An antibody Fv against a Paenibacillus thioredoxin family protein

A lone tryptophan, the only one in the target sequence, shares the site we are looking at with aliphatic side chains, tyrosines and several acidic residues. The target is a thioredoxin family protein from Paenibacillus, or possibly one domain of it, and the binder is an antibody Fv. Every structure here is generated by a model, and every effect on binding is a prediction from assessing those structures, with nothing measured.

Here is the target: MNGQVPSDIDLLYLYSPLCGTCNVASRMLDVVEHLLPELRFERLNVNEVPDLAQAYQVESVPCLLIWRTIEVKRNQQDLISHNVFVYPQKIYAFHSIPYLYERLRGGGMDDSSR

And here is the starting Fv: VH: QVQLQQSGPGLVKPSGTLSLTCAVSGASILSAFRWSWVRQSPGRGLEWIGGILALGFAFYSPSLKSRVTMSVDQPKNQFSLHLTSVTAADTAVYYCARLTKESAYWGQGTLVTVSS VL: DIQLTQSPSSLSVSVGDRVTITCRASQAINHLLAWYQQKPGKAPKLLLYAASNLSSGVPSRFSGSGSGTDFTLTISSLQPEDFATYYCQHDSDRIFFGGGTKVEIK

Folding the sequences together gives this model.
């Protein structure tokens, strides 16, 4: 499970309906998802999947699990490729849309919770 | 190419359990985020029943949650639907499916009739 | 829960007609709205995803648009093989389907 890279998603966002910061994060991710159509987003209410949260050691919500990010090579005509993480990176801090955008474009290795 | 083949009985007695299995070929069942069951009855259209995530985590439609379970059989590359306490309202064509944001793969469909 | 309301529920049209089908969400949704075509006795076939993107092998006469609560599927010049029922679908933590629009020969 944790050592498997899913073939048909890149990102999994975990939230709770009663979490106010989750609503803000969700709106940010709506924009980011539109800006990065190369990445496949899925979203789950963490309360419906507690075993999944436990398996990936999700400590709080909102949480974004990242298996793949986009890497854009030098020169504007470079091919787009993916950075792949066998164990998903986790983001708990949803600072801004530009922050999330840059993390998902080859900058996001690990969310230090800071 | 991913292909889904359904099996299971097409006739179920009222108050019984509807049980269907979906065999997946062309990809590992573990490689997909979610495998879904969808049903379609005359006049009601398409209804998502629920989905099973890779390695057995399941998520169900709230209206059916109390009566539905789903499971994965990794060695056989299959996933299954069980719906208990069925009534005539559960008569429908049942589909297994892999529904992603950019693609859809459907089983052939199984008409399940709930009749005494 | 999100409800998707399609209109009209049915259409009687002729080959060559421009067809427009609408899907209205009960609350604003992101761009993840798909359109499916279903012919009798067959599983649904994906036509469009993410509101406006054509699925592989789908003719360019099919197009989609919309955002927020209002989405449309357009067939610019109906062909004989396009008589079918069309469904919209939204994908979030759950999958929601519209009630369908049956496109029939006039």
């Amino acid at each position: 499970m944790n050592g498997q890279v899913p073939s048909d998603i890149d990102l999994l966002y975990l939230y709770s309906p009663l979490c106010g910061t989750c609503n803000v994060a969700s709106r940010m991710l709506d924009v980011v998802e539109h800006l990065l159509p190369e990445l496949r987003f899925e979203r789950l209410n963490v309360n419906e999947v507690p075993d999944l949260a436990q398996a990936y050691q999700v400590e709080s919500v909102p949480c974004l699990l990242i298996w793949r990010t986009i890497e854009v090579k030098r020169n504007q005509q470079d091919l787009i490729s993916h950075n792949v993480f066998v164990y998903p990176q986790k983001i708990y801090a949803f600072h801004s849309i530009p922050y999330l955008y840059e993390r998902l474009r080859g900058g996001g290795m690990d969310d230090s919770s800071r | 190419q991913v292909q889904l083949q359904q099996s299971g009985p097409g006739l179920v007695k009222p108050s019984g359990t509807l049980s269907l299995t979906c065999a997946v070929s062309g990809a590992s069942i573990l490689s997909a985020f979610r495998w879904s069951w969808v049903r379609q009855s005359p006049g009601r259209g398409l209804e998502w029943i629920g989905g099973i995530l890779a390695l057995g985590f399941a998520f169900y439609s709230p209206s059916l949650k109390s009566r539905v379970t789903m499971s994965v059989d990794q060695p056989k590359n299959q996933f299954s639907l069980h719906l208990t306490s069925v009534t005539a309202a559960d008569t429908a064509v049942y589909y297994c499916a892999r529904l992603t944001k950019e693609s859809a793969y459907w089983g052939q469909g199984t008409l399940v009739t709930v009749s005494s | 829960d999100i409800q998707l309301t399609q209109s009209p529920s049915s259409l009687s049209v002729s080959v060559g007609d421009r067809v427009t089908i609408t899907c209205r969400a009960s609350q604003a949704i992101n761009h993840l709205l798909a359109w499916y075509q279903q012919k009798p006795g067959k599983a649904p076939k994906l036509l469009l995803y993410a509101a406006s993107n054509l699925s592989s092998g789908v003719p360019s006469r099919f197009s989609g648009s919309g955002s927020g609560t209002d989405f449309t599927l357009t067939i610019s010049s109906l062909q004989p093989e396009d008589f079918a029922t069309y469904y919209c679908q939204h994908d979030s933590d759950r999958i929601f389907f519209g009630g369908g629009t049956k496109v029939e020969i006039k």

Numbering runs sequentially along each chain. Binder residues carry VH or VL, and all others belong to the target. We compare each mutant with the current lead, which at first is the starting Fv.

We begin with leucine in place of VH Phe33 and phenylalanine in place of VH Leu55. This mutant underperforms in silico. In the lead, VH Phe33 in CDR-H1 rests against Ile9, Leu12, Glu42 and Leu44 while making a backbone hydrogen bond to Asp8, and VH Leu55 in CDR-H2 touches Met1. The mutant cannot be placed reliably on the target. Leucine may fill the ring's space poorly, but the changes come together, so we cannot blame either alone.

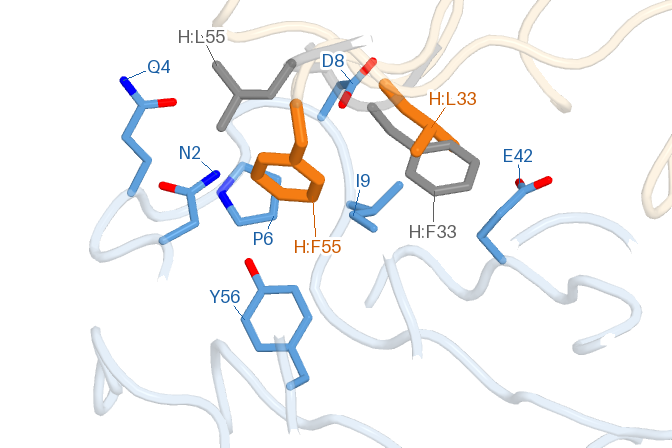
Leucine at VH 33 and phenylalanine at VH 55 near Asp8, Ile9 and Tyr56, with old side chains gray, new ones orange and target residues blue. These views use one predicted model apiece and draw its polar contacts as dashes; a bond that most other predictions lack is treated as absent in the text.

Valine in place of VH Lys101 is predicted to impair binding. This CDR-H3 lysine hydrogen-bonds to the backbone of Phe41, and without it the model finds no dependable binding mode. A short hydrocarbon side chain offers no such bond, and it also removes a positive charge from an acidic neighbourhood.

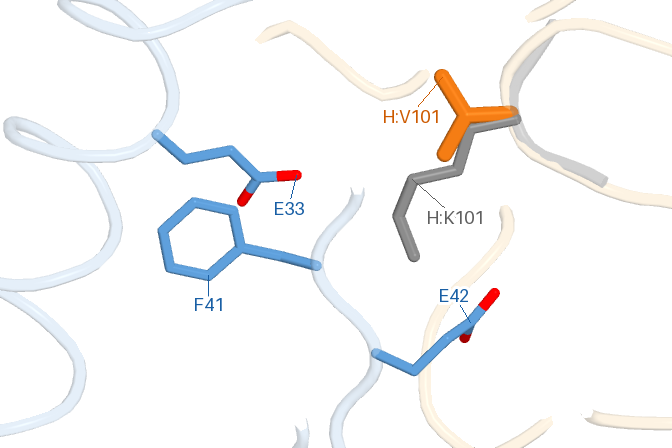
Valine in place of VH Lys101, laid onto the earlier pose beside Glu33, Phe41 and Glu42.

With proline in place of VH Phe33, the modelled interaction gets weaker, and the docking is again uncertain. Proline probably cannot cover Ile9, Leu12 and Leu44 as the aromatic ring does, and its constrained backbone may disturb the bond to Asp8.

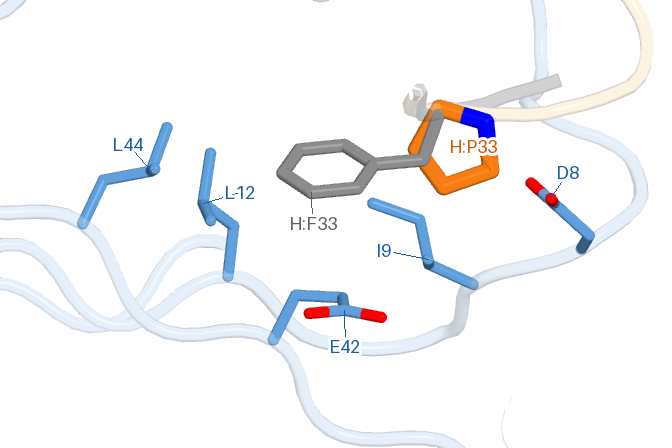
Proline in place of VH Phe33, laid onto the earlier pose with Asp8, Ile9, Leu12, Glu42 and Leu44.

Isoleucine in place of VH Phe57 is predicted to be damaging. The CDR-H2 phenylalanine lies against Met1 and the helical residues Asp51 and Leu52. We have no trustworthy structure of the mutant, but since both side chains are hydrophobic, the reach or flat face of the ring seems to matter.

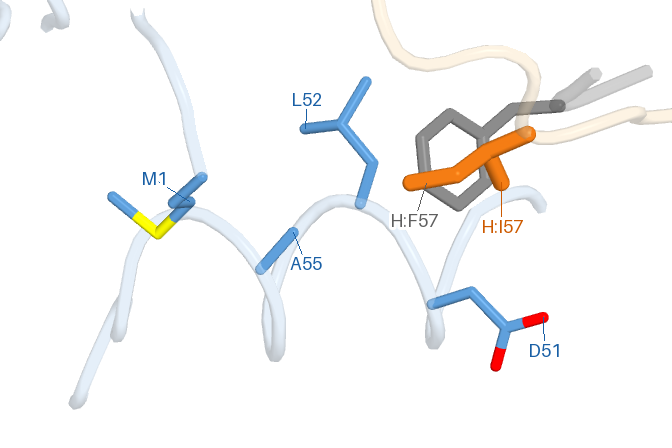
Isoleucine in place of VH Phe57, with Met1, Asp51, Leu52 and Ala55.

Now take leucine in place of VH Phe33 together with arginine in place of VH Leu55. The modelled interface deteriorates, and no convincing arrangement emerges. The ring is gone from the patch around Leu12, and a charge replaces the leucine that touched Met1. Both mutants with leucine at VH 33 fall behind, which casts suspicion on that change without isolating it.

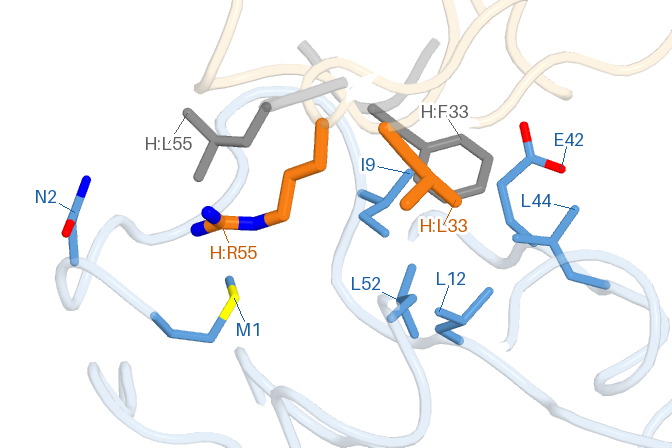
Leucine at VH 33 and arginine at VH 55, with target residues including Met1, Ile9, Leu12 and Leu52.

Lysine in place of VH Phe57, with arginine in place of VH Phe59, underperforms in silico. VH Phe59 normally covers Leu44 and Glu48, while VH Phe57 covers Asp51 and Leu52. Positive charges might seem a match for those acids, yet the mutant finds no reliable fit. Presumably charge cannot make up for the lost packing on the leucines.

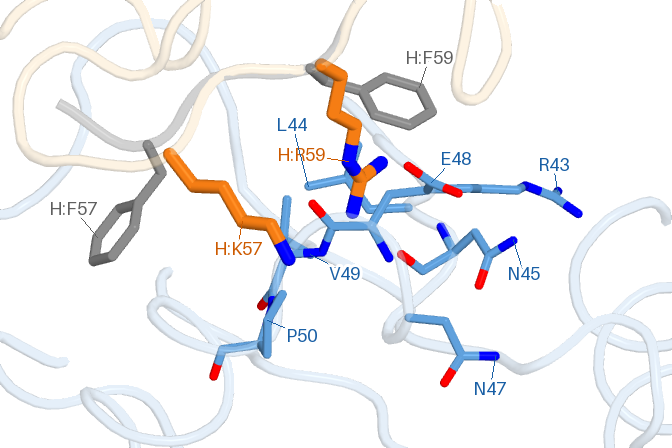
Lysine at VH 57 and arginine at VH 59, laid onto the earlier pose near Leu44, Glu48 and Val49.

Next come phenylalanine in place of VH Leu55 and valine in place of VL Leu32. The pair is predicted to be tolerated, leaving things about level. The new ring reaches Leu12, Leu52, Tyr56 and Trp67, where the leucine met only Met1, but the CDR-L1 valine loses the leucine's steady contact with Glu33. A gain and a loss may be cancelling. Neither change is kept, and the starting Fv is still the current lead.

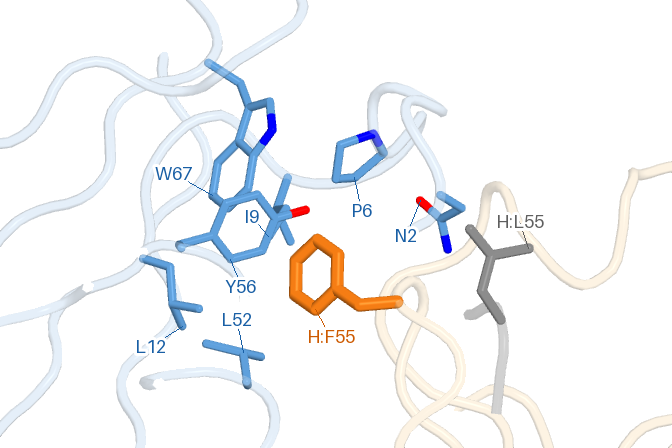
Phenylalanine in place of VH Leu55, with the old binder laid onto the new pose near Leu12, Leu52, Tyr56 and Trp67.

Tyrosine in place of VL Leu32 is predicted to improve binding. Like leucine, it rests on Glu33, but it also hydrogen-bonds to that residue. The hydroxyl gives the acid a polar partner that neither leucine nor valine supplies, which plausibly explains the gain, even though VH Lys101 loses its bond to the Phe41 backbone. This mutant becomes the current lead.

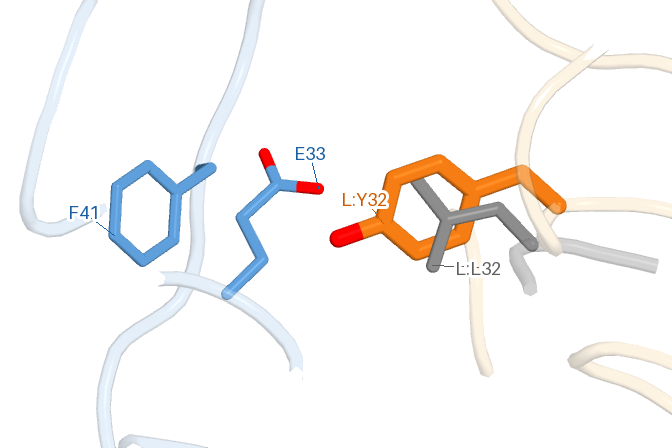
Tyrosine in place of VL Leu32, beside Glu33 and Phe41.

With leucine in place of VL Asp93, the modelled interaction gets much weaker. The CDR-L3 aspartate hydrogen-bonds to Tyr15 and sits against Leu44, whereas the mutant has no well-defined position on the target. Leucine may be too bulky or too nonpolar for a spot that invites hydrogen bonding.

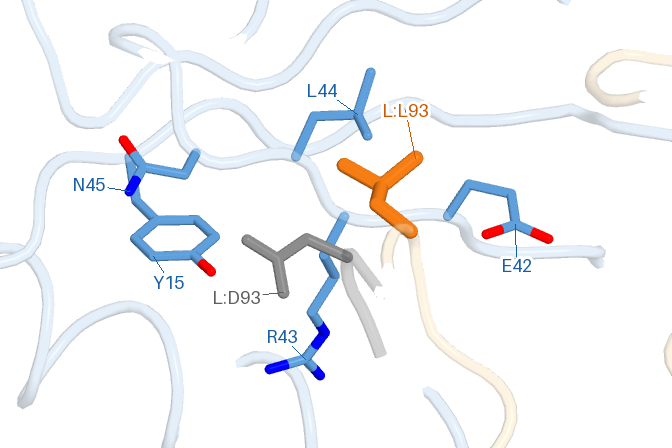
Leucine in place of VL Asp93, laid onto the earlier pose near Tyr15, Leu44 and Asn45.

Asparagine in place of VH Arg98, combined with arginine in place of VL Asn30, is predicted to be severely damaging. VH Arg98 in CDR-H3 forms a salt bridge with Asp8, while VL Asn30 only grazes Asp30, Glu33 and Arg43. Losing the salt bridge is the likelier cause, though the paired changes and an unreliable model of the complex leave that open.

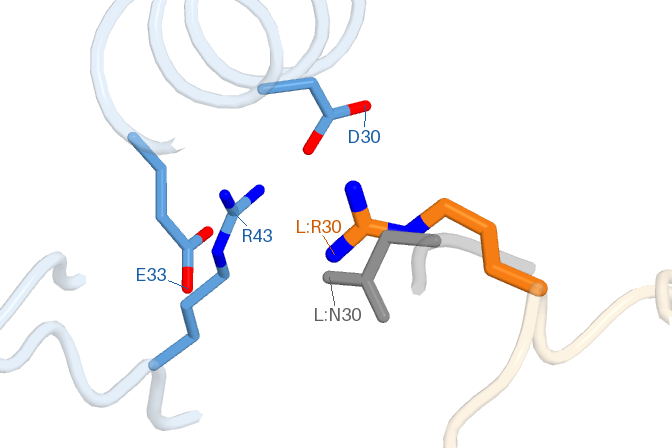
Arginine in place of VL Asn30, with Asp30, Glu33 and Arg43.

When we put lysine in place of VL His31, the modelled interface deteriorates. The CDR-L1 histidine leans on His34, but the lysine holds no lasting contact, and the bond from VL Asp93 to Tyr15 also disappears. A compact ring appears to sit against this helix better than a flexible chain.

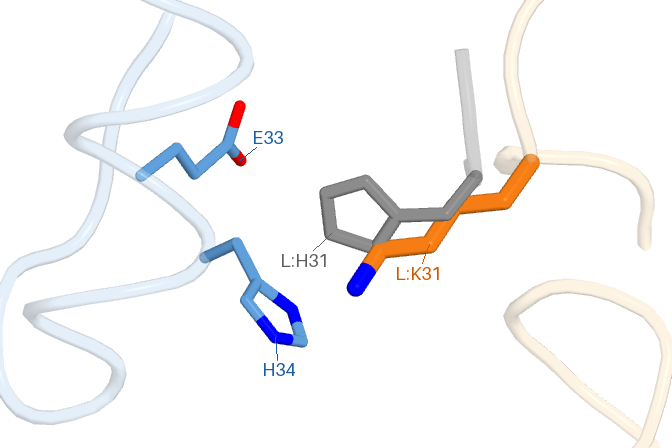
Lysine in place of VL His31, near Glu33 and His34.

Glycine in place of VH Phe33 underperforms in silico by a wide margin, and its placement on the target is unresolved. With no side chain, nothing at this position can cover Ile9, Leu12, Glu42 and Leu44, and the loop may also become more flexible.

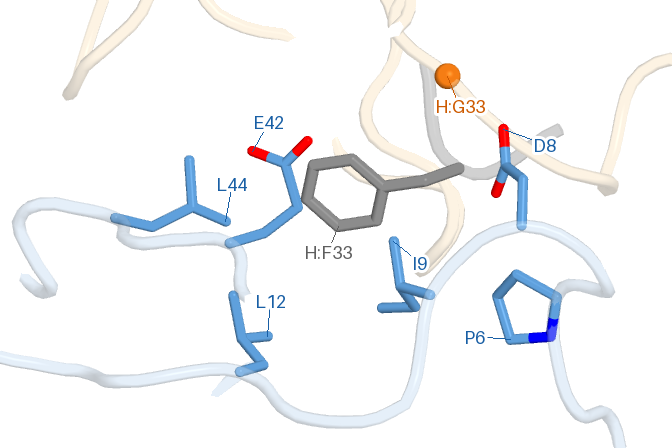
Glycine in place of VH Phe33, laid onto the earlier pose near Ile9, Leu12, Glu42 and Leu44.

Tyrosine in place of VL Asp91, along with serine in place of VL Asp93, is predicted to be advantageous. VL Asp91 holds its negative charge close to Glu42, whereas the tyrosine packs against that glutamate and hydrogen-bonds to it. The serine gives up the bond to Tyr15, stays on Leu44, settles against Asn45, and hydrogen-bonds to the Asn45 backbone and to Glu48.

The neighbours adjust too. VH Lys101 switches its salt bridge from Glu42 to Glu33 and recovers the Phe41 backbone, and VL Arg94 now touches Glu48. Meanwhile VH Lys65 loses its salt bridge to Glu48, and VL Tyr32 no longer packs on Glu33. Exchanging acids for neutral hydrogen-bond donors makes sense against this acidic surface, but we cannot divide the credit. Both changes join VL Tyr32 in the current lead.

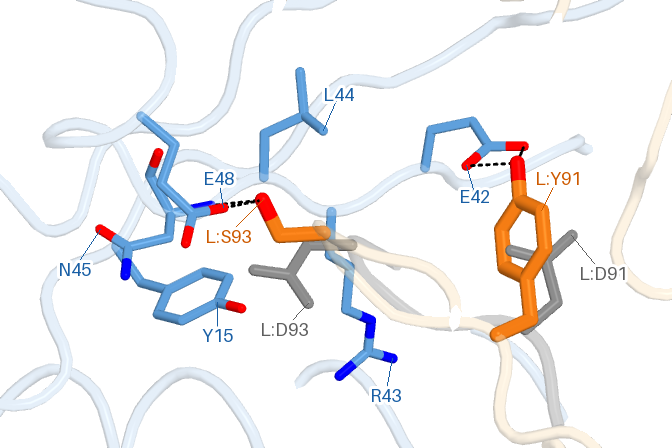
Tyrosine at VL 91 and serine at VL 93, with target residues including Glu42, Leu44, Asn45 and Glu48.

With leucine in place of VH Ala54, the modelled interaction gets stronger. The CDR-H2 alanine hardly reaches Pro6, while leucine packs against both Pro6 and Trp67, and its neighbour VH Leu53 gains contact with Leu52. The larger side chain seems to fill vacant hydrophobic space. We carry it forward into the current lead.

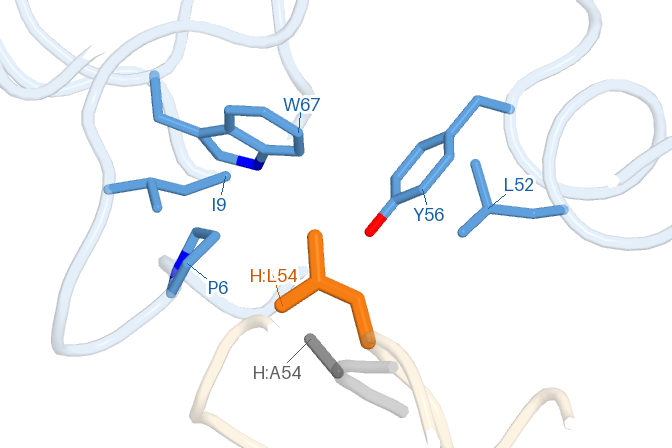
Leucine in place of VH Ala54, among Pro6, Ile9, Leu52, Tyr56 and Trp67.

Alanine in place of VH Ser28, with isoleucine in place of VH Leu30, is predicted to be tolerated, with little difference either way. Neither residue at VH 28 engages the target consistently, and either residue at VH 30 merely brushes Gln4. VH Leu55 picks up Asn2, to no evident benefit. These CDR-H1 positions look peripheral, and the lead stays as it is.

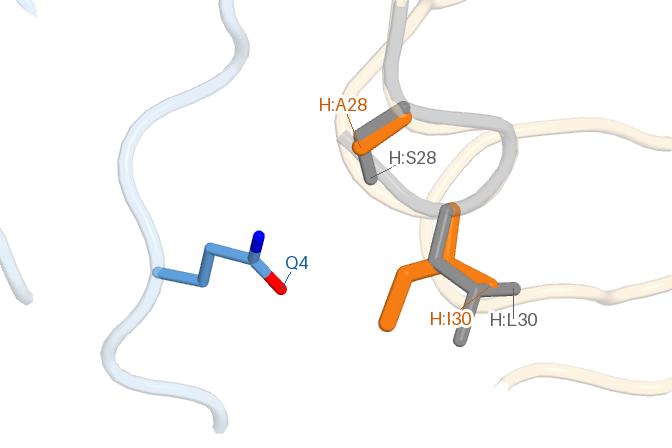
Alanine at VH 28 and isoleucine at VH 30, shown with Gln4.

Aspartate in place of VH Leu54 is predicted to impair binding sharply. It makes a hydrogen bond to Tyr56, but the packing on Pro6 and Trp67 is lost, as is the contact of VH Leu53 with Leu52. That bond probably does not repay the cost of putting a charge among nonpolar groups.

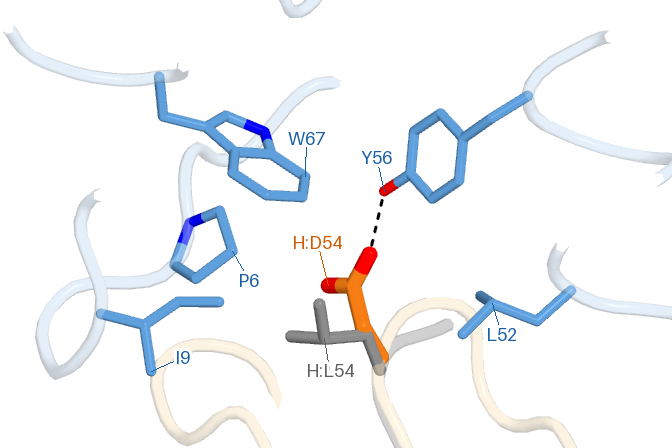
Aspartate in place of VH Leu54, near Pro6, Tyr56 and Trp67.

Arginine in place of VH Ser31 leaves the modelled interaction about as strong as before. The hydrogen bonding to Ser7 persists, and the arginine adds a bond to the Val5 backbone that brings no clear advantage. This position appears to work mainly through its main chain, and the lead keeps serine.

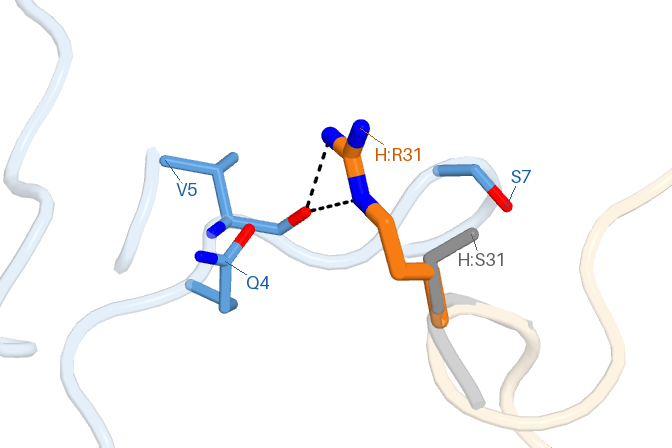
Arginine in place of VH Ser31, with Gln4, Val5 and Ser7.

With aspartate in place of VH Phe33, the modelled interface deteriorates badly. The ring's packing and the backbone bond to Asp8 vanish, and the new carboxylate lies near the like charge of Asp8. The contacts around it shift: VH Arg34 pairs with Glu42, VH Leu54 touches Ile9, and VH Leu53 leaves Val49 and Leu52 for Leu44, while VH Ser31 loses its main-chain pairing with Ser7. Repulsion likely compounds the loss of the ring.

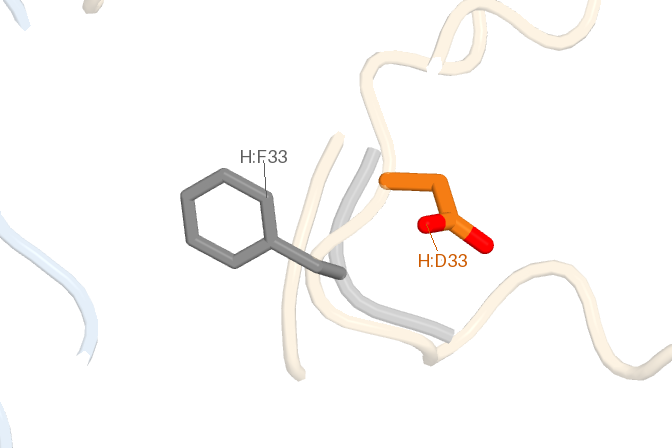
Aspartate in place of VH Phe33, with the old binder laid onto the new pose and no target residue close enough to draw.

The best design overall therefore carries VH Leu54, VL Tyr32, VL Tyr91 and VL Ser93. It far outperforms the starting Fv in silico, and its interface is modelled with confidence.

Its sequence is: VH: QVQLQQSGPGLVKPSGTLSLTCAVSGASILSAFRWSWVRQSPGRGLEWIGGILLLGFAFYSPSLKSRVTMSVDQPKNQFSLHLTSVTAADTAVYYCARLTKESAYWGQGTLVTVSS VL: DIQLTQSPSSLSVSVGDRVTITCRASQAINHYLAWYQQKPGKAPKLLLYAASNLSSGVPSRFSGSGSGTDFTLTISSLQPEDFATYYCQHYSSRIFFGGGTKVEIK

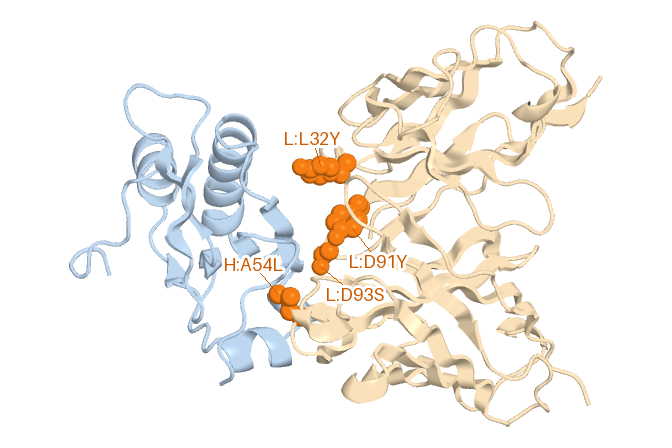
The whole final complex, with the target pale blue, the binder pale orange and the side chains that differ from the start as orange spheres.

So what does this target want? On the hydrophobic side of the site, the predictions favor phenylalanine at VH 33 over Ile9, Leu12 and Leu44, leucine at VH 54 against Pro6 and Trp67, and aromatic rings at VH 57 and VH 59 along the stretch from Leu44 to Ala55. VH Leu53 and VH Leu55 extend that packing, and the main chain at VH 31 pairs with Ser7.

On the acidic side, they favor positive charges and hydrogen-bond donors: VH Arg98 at Asp8, VH Lys101 at Glu33 and the Phe41 backbone, VL Tyr32 at Glu33, and the combination of VL Tyr91 at Glu42 with a small, polar VL Ser93 at Asn45 and Glu48, where VL Arg94 also forms a salt bridge. Histidine is preferred to lysine at VL 31, while VH 28, VH 30 and the side chain at VH 31 allow some freedom.

The predictions argue against shrinking the phenylalanines, placing charges on the hydrophobic patches, setting an acid beside Asp8 or Glu42, and putting aliphatic side chains at VH 101 or VL 93.